A minibinder against a KIB1-4 beta-propeller protein

The starting design is an 82-residue minibinder that sets a strand and a helix against a KIB1-4 beta-propeller domain-containing protein from Brassicaceae.

Target: MGSLHLNSNNNKLKYQKMRLSNLPKIPDAGREMLDQCYMSKHLVESPSGELFLINWYSQCIHTEEKDGEVEGIHSKTKRFMVFREDEKSKDFSYTEDIGDVCIFLSASEAFCLTASMYPGLKPNSIYYIGHGLGSYDLASGTVHSFYPPRVPMLNHVPFWIPSHL

Starting design: QDNIIPLFFQKDGRPMSMEVKLPEEIVKALQSGDPKDIEKGRKEFKKYMKKVLKKAFPYLSDEEREELANMQLALYIYQFNN

Predicted complex (target, then binder):
Amino acid sequence: MGSLHLNSNNNKLKYQKMRLSNLPKIPDAGREMLDQCYMSKHLVESPSGELFLINWYSQCIHTEEKDGEVEGIHSKTKRFMVFREDEKSKDFSYTEDIGDVCIFLSASEAFCLTASMYPGLKPNSIYYIGHGLGSYDLASGTVHSFYPPRVPMLNHVPFWIPSHL
Amino acid sequence: QDNIIPLFFQKDGRPMSMEVKLPEEIVKALQSGDPKDIEKGRKEFKKYMKKVLKKAFPYLSDEEREELANMQLALYIYQFNN
């Protein structure tokens, strides 16, 4: 993946200057929700060599323990924004269509698969684990969480790690 | 070993895994090079994996198990192509 591992203050400042374009219009209520979210950035290359930037928005959820002590802490995915790098301008343009690609996001390094090569995977999607478990459909903007709301503090949840780990 | 795959999960905030031993007939079918045997192997893989997921994570719905089984099949195939 790109030069994110370079150890220089000048290089980190240059990544802060990544220009995002074609940002979606978000109603005021949606903007307020995003302002309260944690956000992480993930850079991933598709099998065809396209570079995507993913903003992963999550919200911490506090659950009080029954023992009178403070609480399990976990997080819930709220939204993604996906941007495709334009090779000429190097700007990252918001998109809701990445074609025949599935993005896999976790605490580990992100990776992409060509969806049509893997029966049952949905194209134009993100499969995620880390802030809950689920999938995201880029076309509709819908998060499909596998965490039922009424099962909050499970001792174990399915999780995946890229094969090279 | 081709027939042993990790099933990753999170316990108390820590990543963990357990080994899932695939029936050898599923592995042979997936690696056979014959499209009909591969398709049968994929169906049997998903059937087997849904059984494992139901036992390991009983709170999941049928739809969730199907989707997770599809993901595991894709990861299995990806690992042997790369």

The binder's first strand pairs with the target's backbone between Asn155 and Phe159. Its third helix lies across a largely hydrophobic surface that includes the target's Phe111, Tyr118, Tyr127, Phe146 and Trp160. Every structure and binding outcome here is computed, not measured. Each variant mutates the working design, the best binder so far.

We begin with Ala74Phe, where the helix packs against the target's Tyr118 and Leu121. In this binder, the mutation sharply reduces predicted binding. No reliable pose emerges, probably because a phenyl ring cannot fit where a methyl group sat. Ala74 stays.

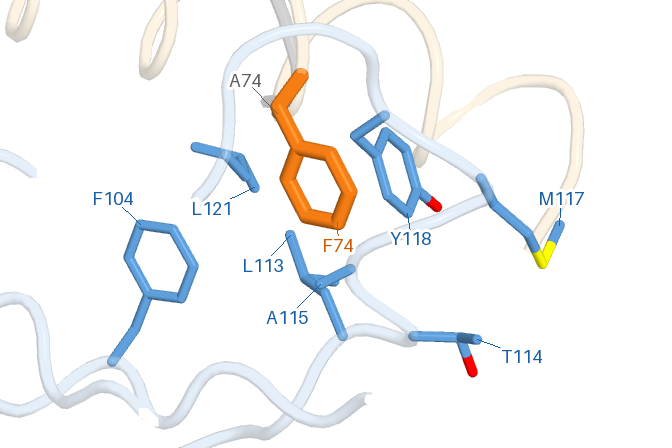
Ala74Phe laid onto the earlier pose, with the old side chain gray, the new one orange and target residues, including Tyr118 and Leu121, blue. In every panel, a dashed line is a polar contact in that particular model; only those that persist from model to model count as bonds in the text.

Leu68Gln replaces a helix residue resting on the target's Phe146 and Pro158. Per the model, it probably impairs recognition of the target, and it is dropped. The binder cannot be placed with confidence; a polar amide may cover this patch poorly.

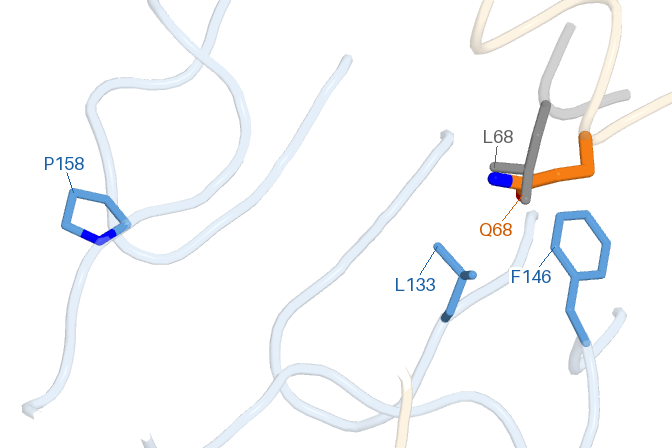
Leu68Gln near the target's Leu133, Phe146 and Pro158.

Phe8Pro and Tyr78His come together. Phe8 makes a backbone hydrogen bond to the target's Phe159 and packs along Phe159 to Ile161, while Tyr78 touches the target's Leu113. With both included, the binder is expected to outbind the working design, and both are kept. The pose shifts: Pro8, which has no amide hydrogen, loses the backbone bond and holds only Trp160, while His78 adds the target's Phe111. Either mutation could be responsible.

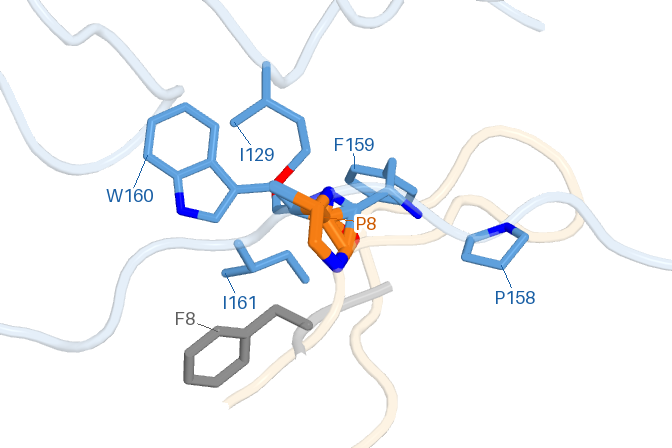
Phe8Pro beside the target's Phe159, Trp160 and Ile161.

Pro8Leu changes that strand position again, where proline rests on the target's Trp160. It gives a predicted affinity that is compromised, so proline remains. Leu8 regains the backbone bond to Phe159 in a shifted pose, which suggests that this pairing matters less than how the whole binder sits.

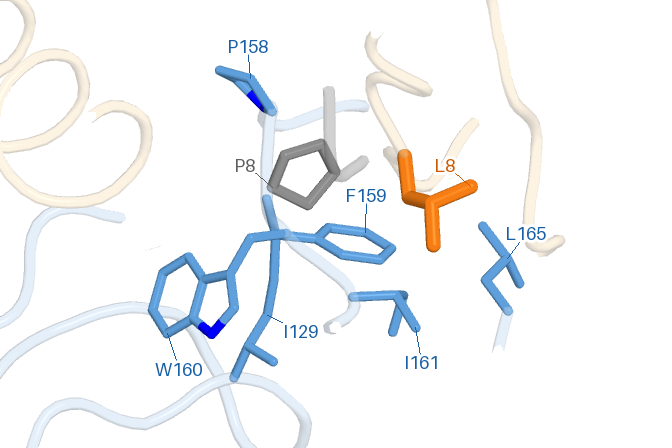
Pro8Leu with the target's Phe159 and Trp160.

Leu75Ile alters a helix residue packed against the target's Phe104, Phe111 and Trp160. When it is introduced, modelled binding is improved, and it joins the working design. Ile75 keeps Phe104 and Trp160 but leaves Phe111, and the binder's Asn70 loses its hydrogen bond to the target's Gly120. The branched shape may fit better, though the contacts do not explain the gain.

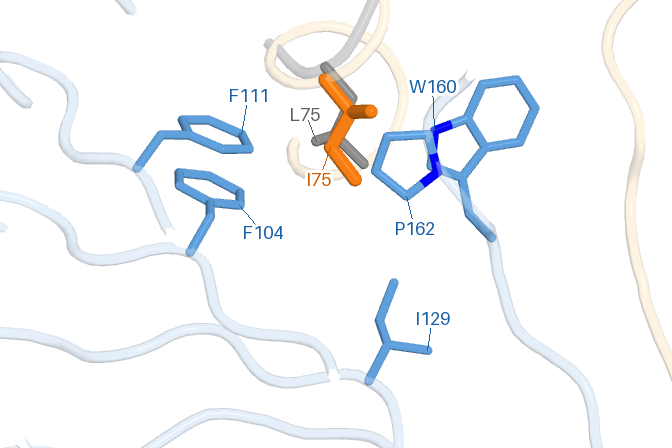
Leu75Ile among the target's Phe104, Phe111 and Trp160.

Next come Leu68Lys and Asn70Ala. Leu68 now touches the target's Leu133 and Phe146, and Asn70 its Gly120. It would seem that the pair leaves predicted affinity higher, and both carry forward. In a shifted pose, Lys68 keeps Phe146, Ala70 adds the target's Leu121, and the binder's Lys46 hydrogen-bonds to the backbone of the target's Pro119. Lysine's long aliphatic stem may pack where glutamine's shorter one could not, and alanine may let the helix sit closer, but their effects cannot be separated.

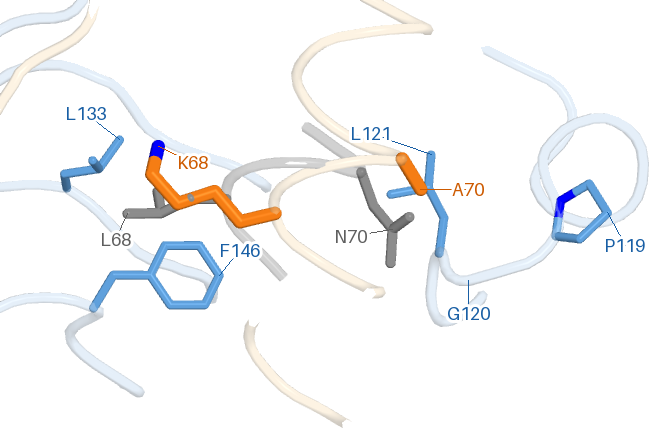
Leu68Lys and Asn70Ala with the target's Gly120, Leu121, Leu133 and Phe146.

Arg14Val and Glu67Lys follow. Arg14, on the second strand, grazes the target's His156; Glu67, on the helix, forms a salt bridge with the target's Lys122 and a hydrogen bond with its Tyr127. Together they greatly reduce predicted binding and are discarded. No dependable pose is found. Setting lysine against Lys122 is the likelier cause, although Arg14Val may contribute.

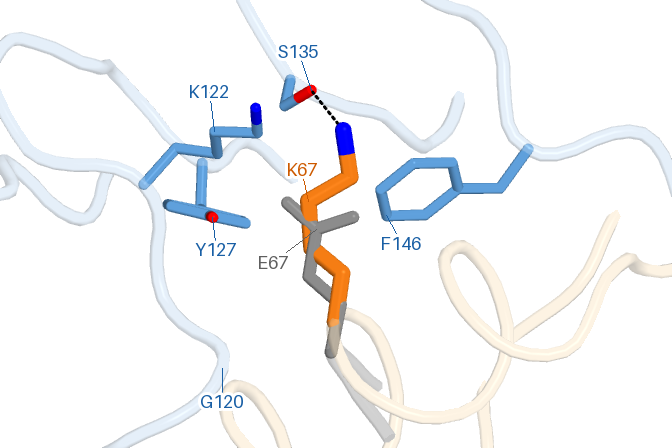
Glu67Lys near the target's Lys122, Tyr127 and Phe146.

His78Ile replaces a residue that hydrogen-bonds to the target's Glu109 and packs on its Phe111. The model suggests severely impaired recognition, so histidine stays. Ile78 touches the target's Phe111, Leu113 and Ile161 but cannot bond to Glu109, and the binder's Arg42 loses the target's Met117 and Tyr118. Extra hydrophobic contact apparently cannot make up for these losses.

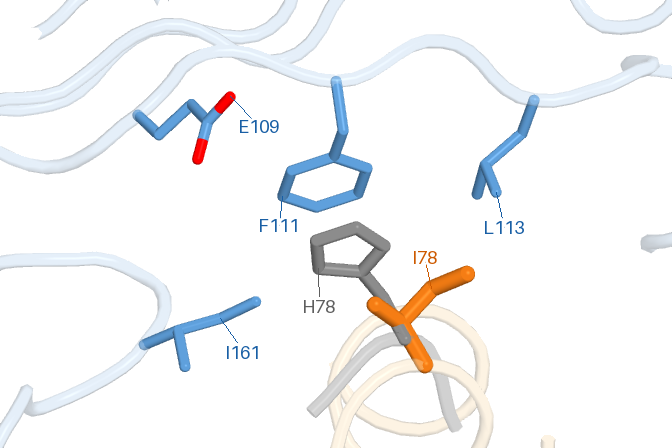
His78Ile with the target's Glu109, Phe111, Leu113 and Ile161.

Phe9Tyr adds a hydroxyl to a strand residue that just brushes the target's Tyr147. With it, the binder should outbind the working design, by prediction, and it is adopted. Tyr9 makes no steady target contact, but the binder's Phe57 and Leu60 gain the target's Leu133 and Phe146, respectively, so the benefit may be indirect.

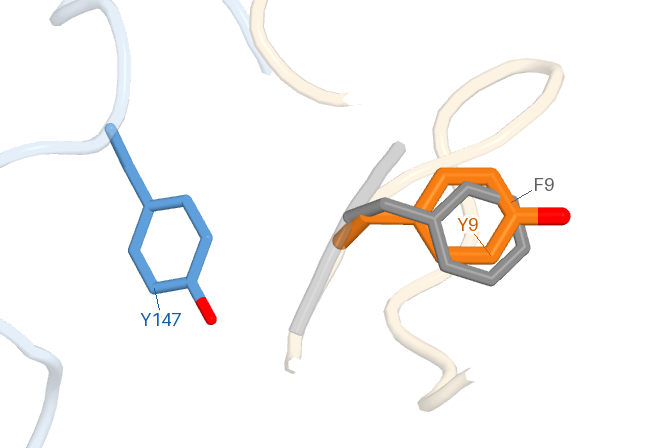
Phe9Tyr beside the target's Tyr147.

His78Phe and Gln79Phe change neighbors on the helix. Both original residues touch the target's Pro162, and His78 also holds its Glu109 and Phe111. Introduced together, they give a computed affinity that is badly compromised, and neither is kept. Both rings reach Phe111, but the Glu109 hydrogen bond goes and the pose shifts, drawing the binder's Gln10 and Tyr59 off the target's Tyr147. Added bulk and lost polarity could both matter.

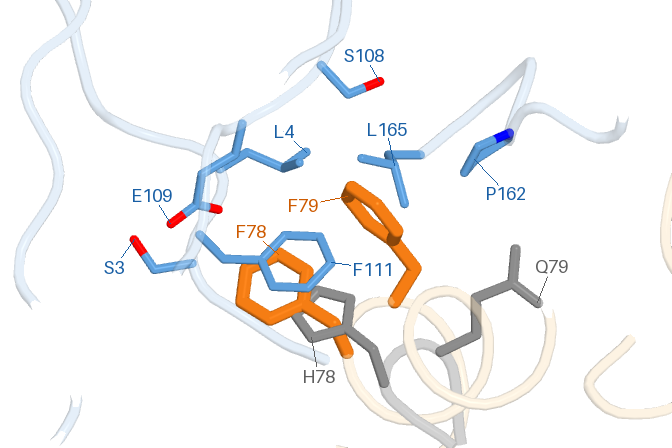
His78Phe and Gln79Phe near the target's Glu109, Phe111 and Pro162.

Arg42Tyr is paired with Glu67Met. Arg42, on the second helix, hydrogen-bonds to the backbone of the target's Met117 and packs on its Tyr118, while Glu67 bonds to its Tyr127. Modelled binding is greatly weakened, and the working design stands. There is no trustworthy pose to inspect, but each mutation removes a polar anchor, and either loss might suffice.

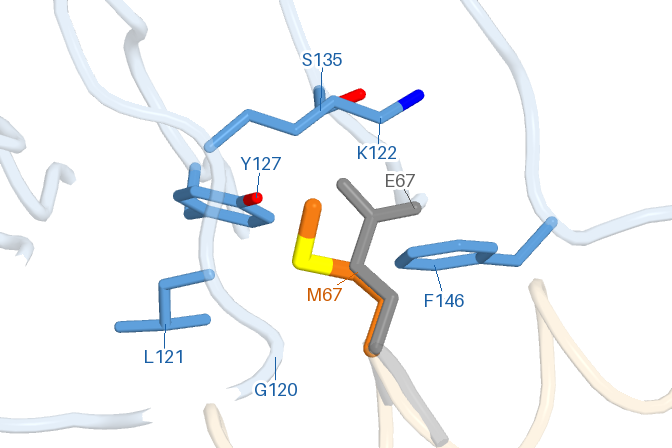
Glu67Met laid onto the earlier pose, near the target's Lys122, Tyr127 and Phe146.

His78Phe returns with Ile5Leu. Ile5, on the first strand, skims the target's Trp160, and His78 still bonds to its Glu109. This pair appears to leave predicted affinity lower and is set aside. Leu5 finds no steady partner, the pose moves, and Phe78 again sits against Glu109 without a hydrogen bond. That recurring loss points toward position 78, without isolating it.

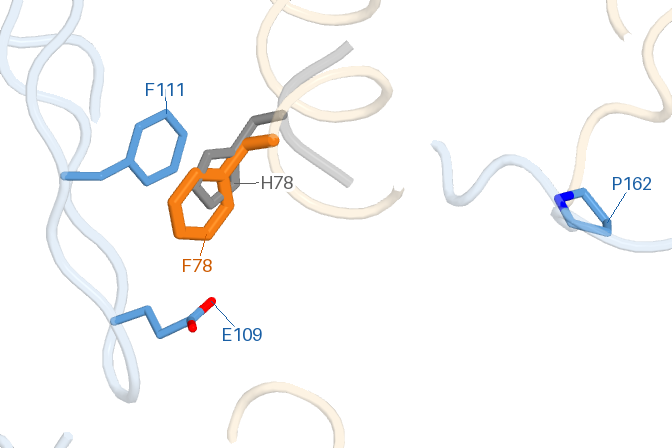
His78Phe with the target's Glu109, Phe111 and Pro162.

Leu73Val and Ile77Leu lie a helical turn apart, with Leu73 packed on the target's Tyr118 and Ile77 only grazing it. In this binder, they reduce predicted binding steeply and are dropped. Val73 loses steady contact, Leu77 remains marginal, and the binder shifts, with its Val20 bonding to the backbone of the target's Ser163. Valine may be too short to hold Tyr118, though both mutations could contribute.

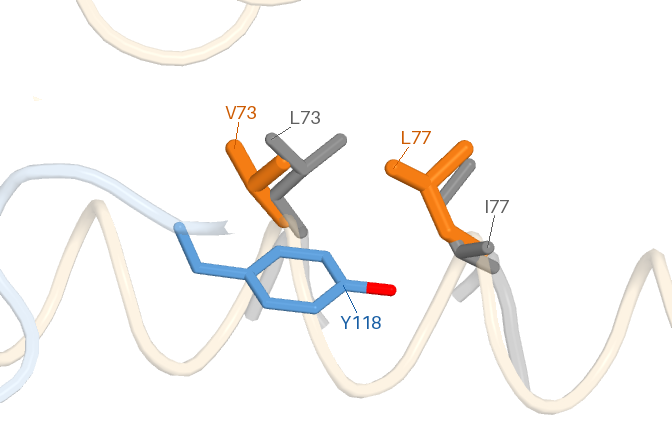
Leu73Val and Ile77Leu beside the target's Tyr118.

Arg42Tyr now accompanies Leu60Thr. Arg42 holds the target's Met117 and Tyr118, and Leu60, in a loop, rests on its Phe146. Per the model, recognition is probably much impaired, so neither carries forward. In the shifted pose, Tyr42 loses the hydrogen bond and scarcely reaches Tyr118, while Thr60 has no lasting contact. Weakening two separate footholds plausibly explains the drop.

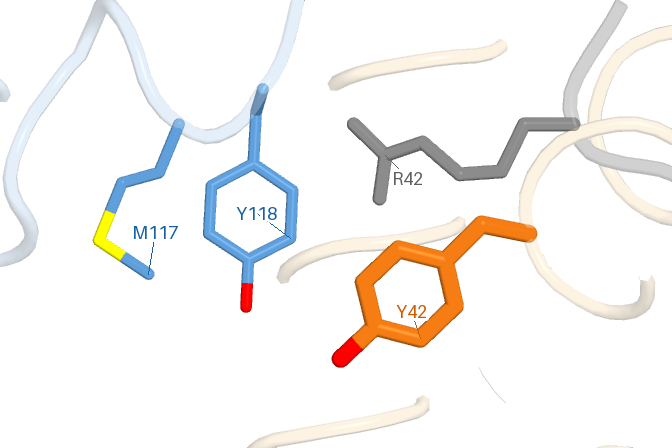
Arg42Tyr near the target's Met117 and Tyr118.

Pro15Val changes a second-strand residue lying against the target's Asn155 and His156. As long as it is included, the binder is predicted to outbind the working design, and it is retained. The pose shifts, with Val15 on the target's Gly132 and the binder's Lys68 reaching the target's Tyr147. Valine generally suits strands better than proline, which may permit this seating.

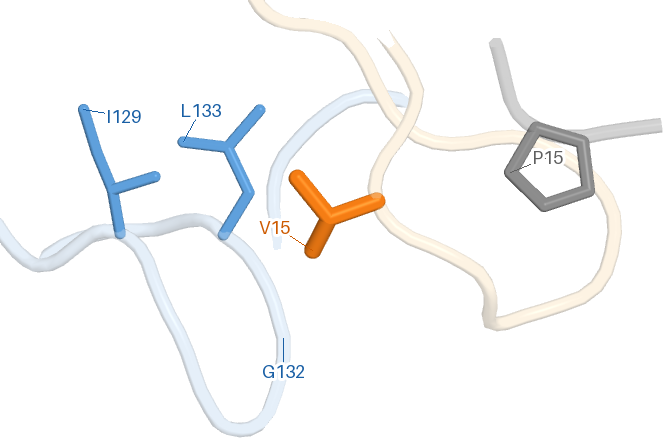
Pro15Val, with the old binder laid onto the new pose, near the target's Ile129, Gly132 and Leu133.

Tyr9Leu comes with Ala70Val. Tyr9 now packs on the target's Tyr147, and Ala70 on its Gly120 and Leu121. The pair gives a compromised affinity in the model and is not kept. Leu9 gives up Tyr147, Val70 trades Gly120 for the target's Tyr118, and the binder's Lys46 loses its bond to the target's Pro119. Lost aromatic packing or crowding of that target loop could be responsible.

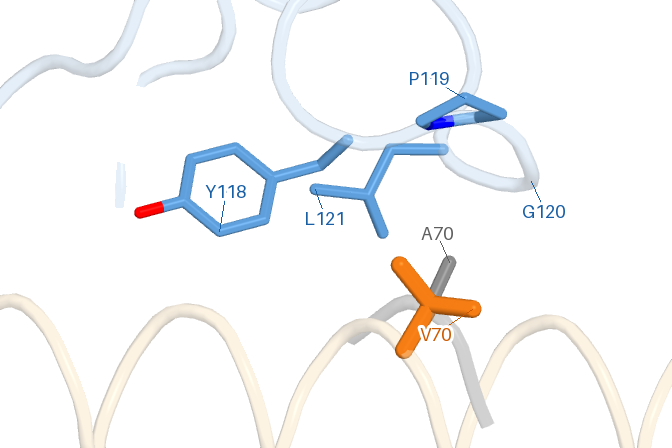
Ala70Val with the target's Tyr118, Pro119, Gly120 and Leu121.

The best design overall carries Phe8Pro, Tyr78His, Leu75Ile, Leu68Lys, Asn70Ala, Phe9Tyr and Pro15Val. It is predicted to bind far better than the start, with a confidently modelled interface.

Final design: QDNIIPLPYQKDGRVMSMEVKLPEEIVKALQSGDPKDIEKGRKEFKKYMKKVLKKAFPYLSDEEREEKAAMQLAIYIHQFNN

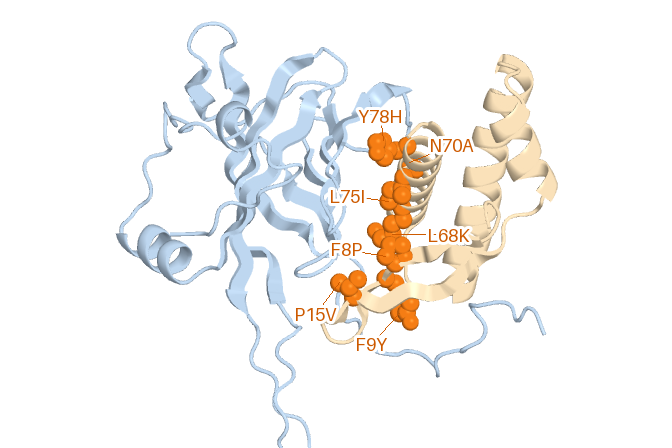
The final complex, with the target pale blue, the binder pale orange and side chains that differ from the start as orange spheres.

The predictions favor a binder whose third helix fits closely against the target's aromatic surface. Met71 and Ile75 supply hydrophobic packing on the target's Phe104, Leu73 and Ile77 cover its Tyr118, and alanines suit the tight positions 70 and 74. Away from the original strand pairing, Val15 sits on the target's Gly132, while Tyr9, Gln10, Phe57, Tyr59, Leu60 and Lys68 gather around its Tyr147.

Around that core, the model prefers polar side chains: Glu67 bonding to the target's Tyr127, Arg42 and Lys46 to the backbone of its Met117 and Pro119, and His78 on its Phe111, although the Glu109 bond is absent from the final pose. The clearest things to avoid are a bulky ring at 74, isoleucine at 78, glutamine at 68 and leucine at 8. Paired mutations also argue, less firmly, against phenylalanine at 78, shortening Leu73, and giving up the charges at 42 and 67.